# Mutating a nanobody against V-type ATP synthase subunit F

The nanobody covered a patch of beta strand, with the neighbouring helices and loops, on V-type ATP synthase subunit F from a Candidatus Bathyarchaeota archaeon. The strands there were mostly hydrophobic, while the surroundings mixed nonpolar and charged side chains.

Target sequence: MPGRIVVIADEETCTLFRLAGIGETYSVADPGEARRIVEQLEKGEDYILALVSERIASSMEGFEDLAVNLKMVTLIAFPDRRGAPTKATDTLREIVKRAIGFEVAV

Starting nanobody: DVQLVESGGGSVQAGGSLRLSCAASGKTYIIMRMGWFRQAPGKEREGVAAGITKVGITYYADSVKGRFTVSLDNAENTVYLQMNSLKPEDTALYYCAAARVAILGSLEPEHYDYWGQGTQVTVSS

A model of the two together, with the target as the first chain:
């Protein structure tokens, strides 16, 4: 089944993902916006791998309960504050490389 | 609510192989990540390998890359650890762990919610 990868993060992070080839990004200021985006994506017909920055994911009320109850969207937190910029860059590159070949299971 | 049971441990000579299994039961639909940790006597528990259940993304500690392979069988709610080219320093109690949050690349024990009892792996020279 075809699927999409989306990024939900701050504007700086979303820009890095766009430069690395992931064009569907949602720049958000707060976790409420992030939750609304996830809920809207869930209503679509595509399977979606949603990469959510760890800062936003940790701030989102009910993140675990939301993740469990989604059928179309798979939520994956990614580190955006865990270390040196070099390590964060390597992690983002790995995410992009795997995203092209990723299969979203249902 | 989730129980994890490891199996497959044992004793082997250096260079040998073992395959560990961990079966999850209970509310398995809440599990977003499963992985393996190990603890040698006198050392802290360390992450070995893990995977995100729904999408099959796997990752490894540097010390085991190329020798160990983690795989997930979602239909059986089971995670496996294939351990090849074993060395005496791999001797440890191996724990299965599971988490309710999918965090990319995390092998930190505090990011895991459920733990098995452990299975012993002993590698002799």

Every structure and binding effect below was computed, and none was measured. Residues are numbered sequentially along each chain, without an antibody numbering scheme. Each variant was made from the best design so far, called the parent.

## 1. V101->W

The predicted effect of V101->W on binding was strongly negative. In the parent, this CDR3 valine rested against target helix residues F63 and E64. With tryptophan, the nanobody could not be placed reliably, so there were no new contacts to inspect. The indole was plausibly too large for the space beside the helix. The starting design remained the parent.

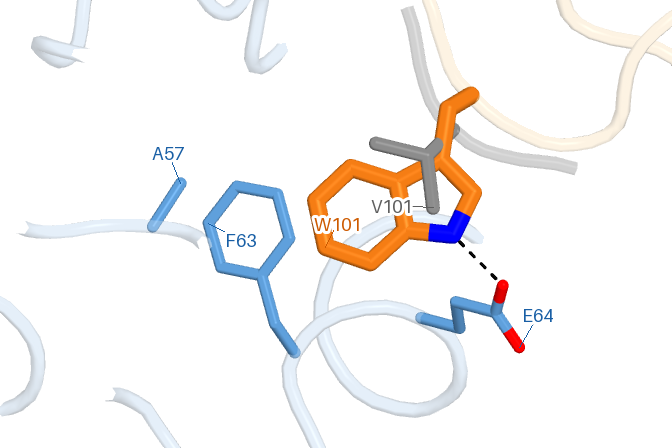
V101->W beside target A57, F63 and E64, with the old side chain in gray, the new one in orange and target residues in blue. The close-ups each come from a single predicted structure, whose polar contacts are dashed; the discussion ignores those that don't recur across predictions.

## 2. V55->A

The takeaway for V55->A was that predicted binding held steady. The CDR2 valine only grazed target L49, T74 and I76, and alanine was similarly loose against target M1, L49 and I76. Trimming a side chain so lightly engaged presumably cost little. The mutation was not kept.

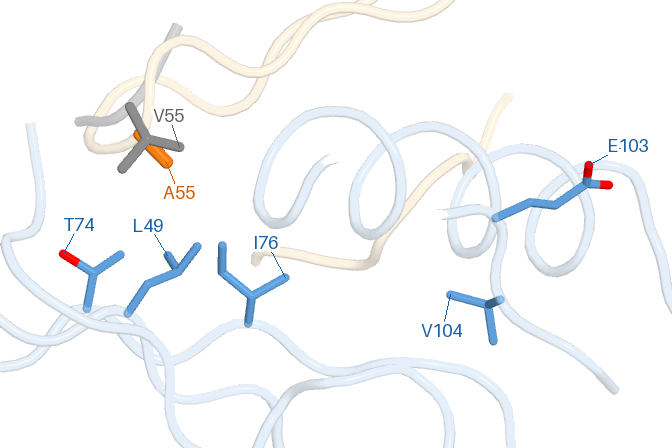
V55->A with target L49, T74, I76, E103 and V104.

## 3. K54->R + I103->Y

The modelled affinity of K54->R + I103->Y seemed higher than the parent's. Binder K54 had leaned on target T74, whereas arginine lay against target V68 and hydrogen-bonded to the backbone of A67, V68 and L70. A guanidinium group has several donors, which suits the free carbonyls at the end of a helix.

In CDR3, I103 had only brushed target A77, while the broader tyrosine settled against both A77 and target E54. The nanobody shifted, and its V101 left target F63. Either mutation could have driven the gain, and both were carried forward.

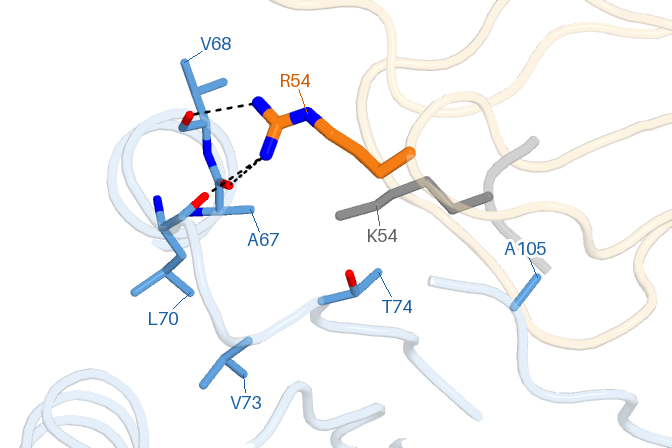
K54->R with target A67, V68, L70, V73, T74 and A105.

## 4. M32->L

Variant M32->L, modelled against the target, showed a large loss in affinity. The CDR1 methionine had sat on target A67. Leucine touched both A67 and V68, so the contacts alone did not explain the loss. The pose moved, suggesting that a branched side chain could not fit the way flexible methionine had. M32 stayed.

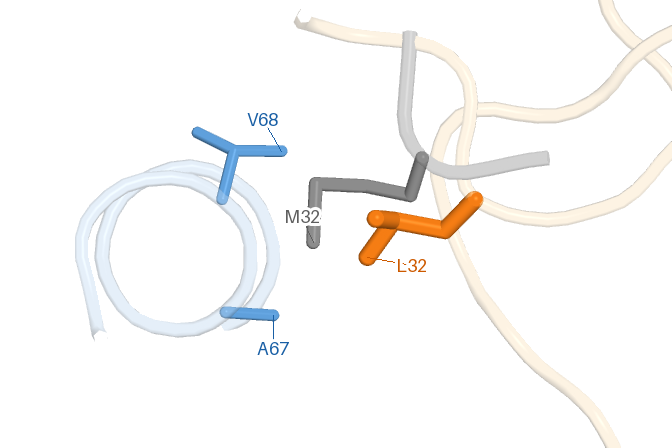
M32->L beside target A67 and V68.

## 5. Y59->L

Against the parent, Y59->L likely tied on predicted binding. The CDR2 tyrosine had contacted target F102, and leucine met target R98 instead. One packing contact apparently replaced another of similar worth, and the parent was unchanged.

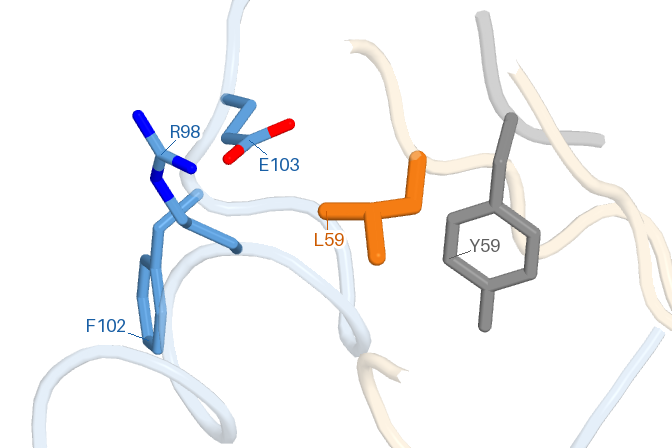
Y59->L with target R98, F102 and E103.

## 6. Y29->F + H111->R

Y29->F + H111->R appeared to improve computed binding. In CDR1, phenylalanine covered target V68 as tyrosine had, so that contact did not need the hydroxyl. In CDR3, H111 had lacked a lasting partner, but the longer, positively charged arginine formed a salt bridge with target E54. That bridge was the more visible explanation, although neither mutation was tested alone. The double mutant became the parent.

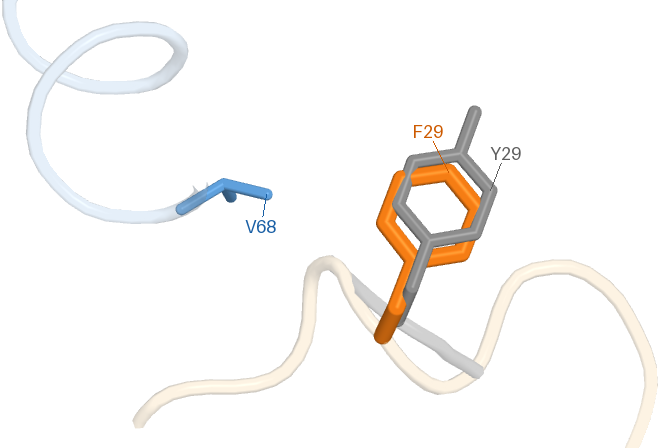
Y29->F next to target V68.

## 7. M32->G + R111->G

The computed effect of M32->G + R111->G on binding was sharply negative. Binder M32, by now against both target A67 and V68, lost those contacts on becoming glycine, and the salt bridge from binder R111 to target E54 vanished too.

As the nanobody moved, its F29, Y59 and R100 lost their packing against target V68, R98 and E64, respectively. Binder I57 found target I95, V101 found target F63, and R100 paired with target D65, but these did not compensate. The damage could not be assigned to either glycine, and both were discarded.

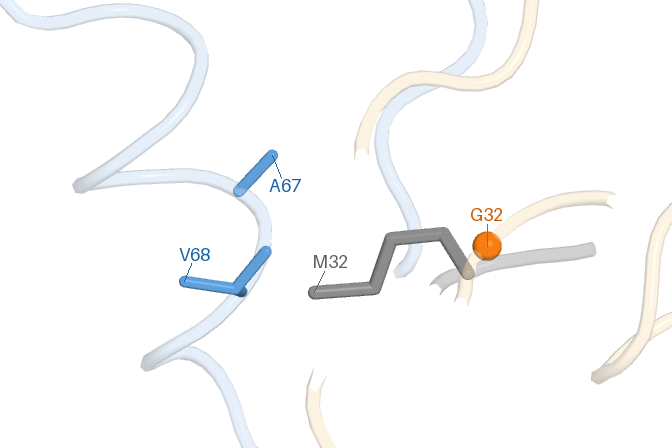
M32->G beside target A67 and V68.

## 8. V101->H

For V101->H, the takeaway was that predicted binding deteriorated badly. Valine had touched target E64, and histidine reached F63 as well. However, the nanobody was displaced, taking its M32 off target A67 and its Y59 off target R98. Together with the tryptophan result, this suggested that a ring at binder position 101 could not be accommodated without disturbing the rest. Valine was retained.

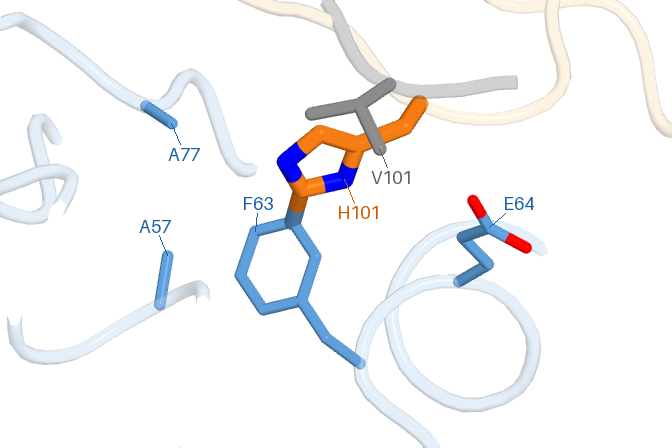
V101->H with target A57, F63, E64 and A77.

## 9. R54->M + R111->K

Compared with the parent, R54->M + R111->K seemingly had far lower predicted affinity. No trustworthy complex emerged, so any explanation rested on the old contacts. Methionine's side chain could not donate the hydrogen bonds that binder R54 had made to the backbone of target A67, V68 and L70. Lysine kept the charge of binder R111, though its shorter reach might have weakened the bridge to target E54. The first change looked chemically harsher, but their effects were not separated. Both arginines stayed.

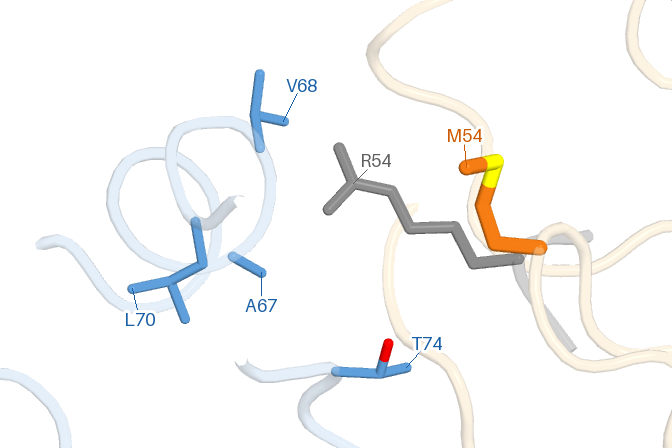
R54->M, with the variant laid onto the parent's pose, near target A67, V68, L70 and T74.

## 10. V55->N

Variant V55->N came out with a loss in predicted affinity. In this parent, valine was seated against target T74. Asparagine only skimmed target L49, T74 and I76, although binder R54 picked up a contact with T74. Alanine had been tolerated in the starting design, so the likelier problem was a polar amide facing a mostly hydrophobic strand surface. The mutation was dropped.

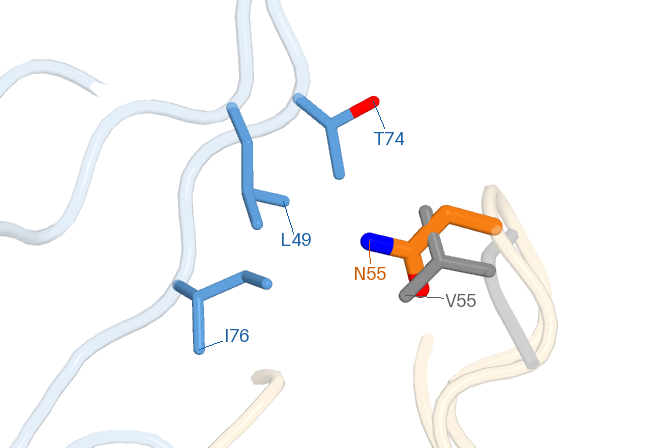
V55->N facing target L49, T74 and I76.

## 11. R100->S

Against the parent, R100->S likely lost on modelled binding. The CDR3 arginine had both lain along target E64 and formed a salt bridge with it. Serine managed a hydrogen bond to the same glutamate, in an altered pose. A short, neutral donor apparently could not replace the combination of charge and packing, so R100 was kept.

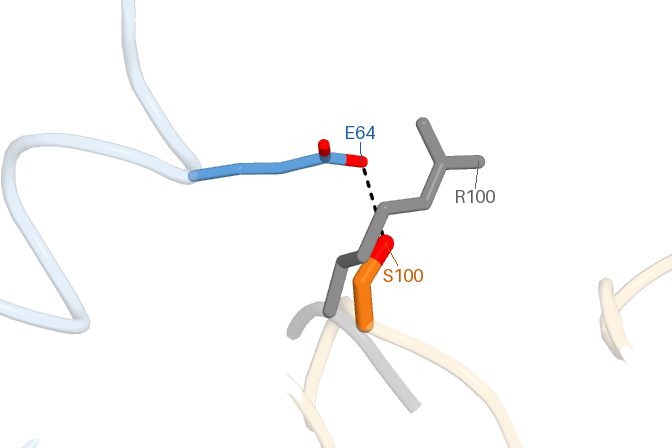
R100->S next to target E64.

## 12. A102->D

A102->D appeared to impair predicted binding. Like the CDR3 alanine, aspartate touched target I76 and made a main-chain hydrogen bond with the backbone of target A77. Elsewhere, however, binder M32, V55 and Y59 came away from target A67, T74 and R98, respectively. A larger, charged group beside hydrophobic I76 was probably costly to bury and unsettled the surrounding fit. The parent stood.

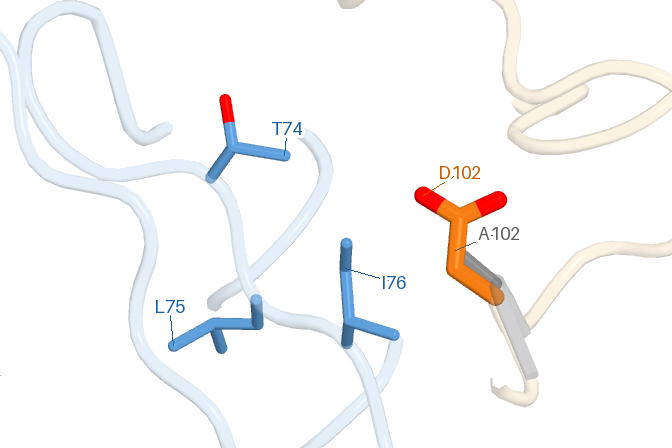
A102->D along target T74, L75 and I76.

## 13. G56->S + Y103->T

The expected effect of G56->S + Y103->T on binding was neutral. In CDR2, glycine had brushed target A105, and serine made only glancing contact with target E103, V104 and A105. Threonine gave up the packing of binder Y103 against target E54 and A77, merely skirting I76, A77 and P79, while binder V101 regained target F63. The aromatic ring thus seemed dispensable, at least in this pairing. Neither mutation was adopted.

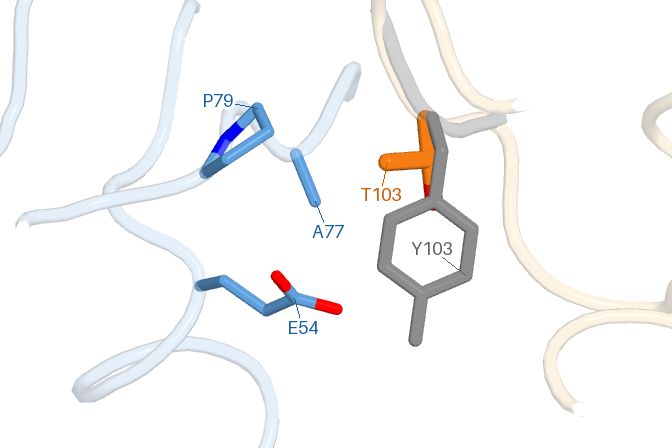
Y103->T with target E54, A77 and P79.

## 14. Y103->L + L104->I

The takeaway for Y103->L + L104->I was that computed binding stayed about level. Binder L103 kept tyrosine's contacts with target E54 and A77 and added F78. Binder I104 preserved the contact with target I76 and the backbone hydrogen bond to A77, but exchanged target F78 and R98 for A88, T91 and I95.

In the adjusted pose, binder R54 lost its hydrogen bond to target L70, and binder Y59 left target R98. Gains and losses may have cancelled, and the parent was retained.

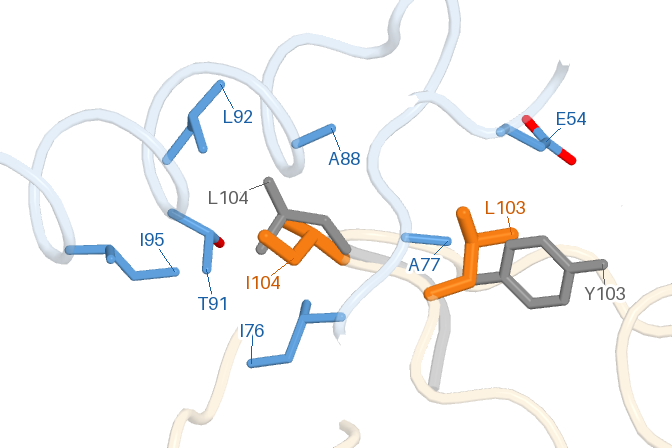
Y103->L + L104->I, with the parent laid onto the new pose, among target E54, I76, A77, A88, T91, L92 and I95.

## 15. T58->Y + A102->V

The predicted affinity of T58->Y + A102->V seemed far below the parent's. Neither residue at CDR2 position 58 had a steady hold on the target. Binder V102 kept alanine's contact with target I76 and its backbone bond to A77, but the nanobody repositioned. Its F29 left target V68, and its M32 and R54 both let go of target A67.

A backbone hydrogen bond from binder G56 to target R98 did not make up for this, nor did new contacts from binder I57 and V101 to target I95 and F63. As with aspartate, extra bulk at binder position 102 was a reasonable suspect, although the tyrosine could have contributed. Neither was kept.

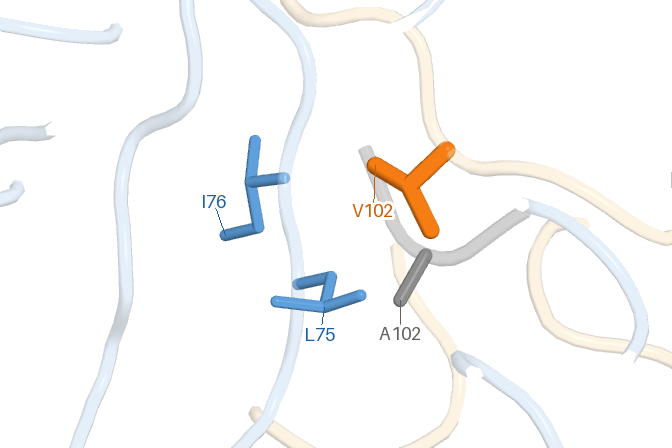
A102->V beside target L75 and I76.

## 16. L107->N

Variant L107->N, modelled against the target, showed a gain in affinity. Neither side chain at this CDR3 position made a persistent target contact, so the effect was probably indirect. Nearby, binder S106 came to rest on target K87 and hydrogen-bonded to T89, and the backbone of binder L104 gained a hydrogen bond to target R98. Binder Y103 and L104 released target E54 and F78, respectively. Asparagine may have favored a loop shape that presented its neighbours better. The mutation was kept.

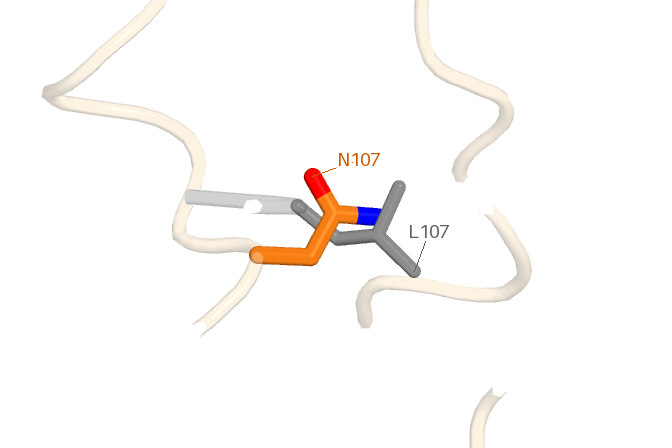
L107->N, with no target residue close enough to be drawn.

## The best design and what the target wanted

The best design carried Y29->F + K54->R + I103->Y + L107->N + H111->R. It was predicted to bind far better than the start, with a confidently modelled interface.

Final nanobody: DVQLVESGGGSVQAGGSLRLSCAASGKTFIIMRMGWFRQAPGKEREGVAAGITRVGITYYADSVKGRFTVSLDNAENTVYLQMNSLKPEDTALYYCAAARVAYLGSNEPERYDYWGQGTQVTVSS

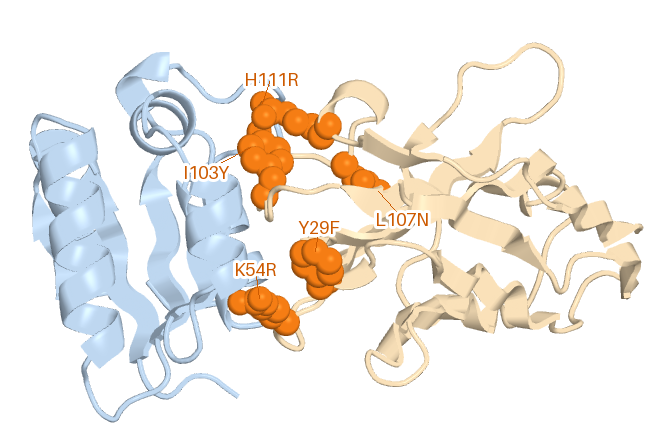
The whole final complex, with the target in pale blue, the nanobody in pale orange and side chains that differ from the start as orange spheres.

The predictions favored a CDR3 paired with the target strand, with binder A102 and L104 bonded backbone to backbone with target A77 and their side chains against I76. Binder I52, V55 and I57 extended the nonpolar cover over target L49, T74 and I76. On the helix, binder F29 sat on target V68, and flexible M32 spanned target A67 and V68.

Around this core, the predictions favored arginines: binder R54 for the backbone at the helix end, R100 for target E64 and R111 for target E54. They also preferred asparagine to leucine at binder position 107, with neighbouring S106 hydrogen-bonding to target T89 and D90. Binder positions 59 and 103 were more forgiving.

The changes to avoid, by these predictions, were rings at binder position 101, a polar amide at 55, leucine at 32 and serine at 100. Anything larger than alanine at 102 looked risky, as did stripping the side chain from 32 or replacing the arginines at 54 and 111, although much of that evidence came from paired mutations.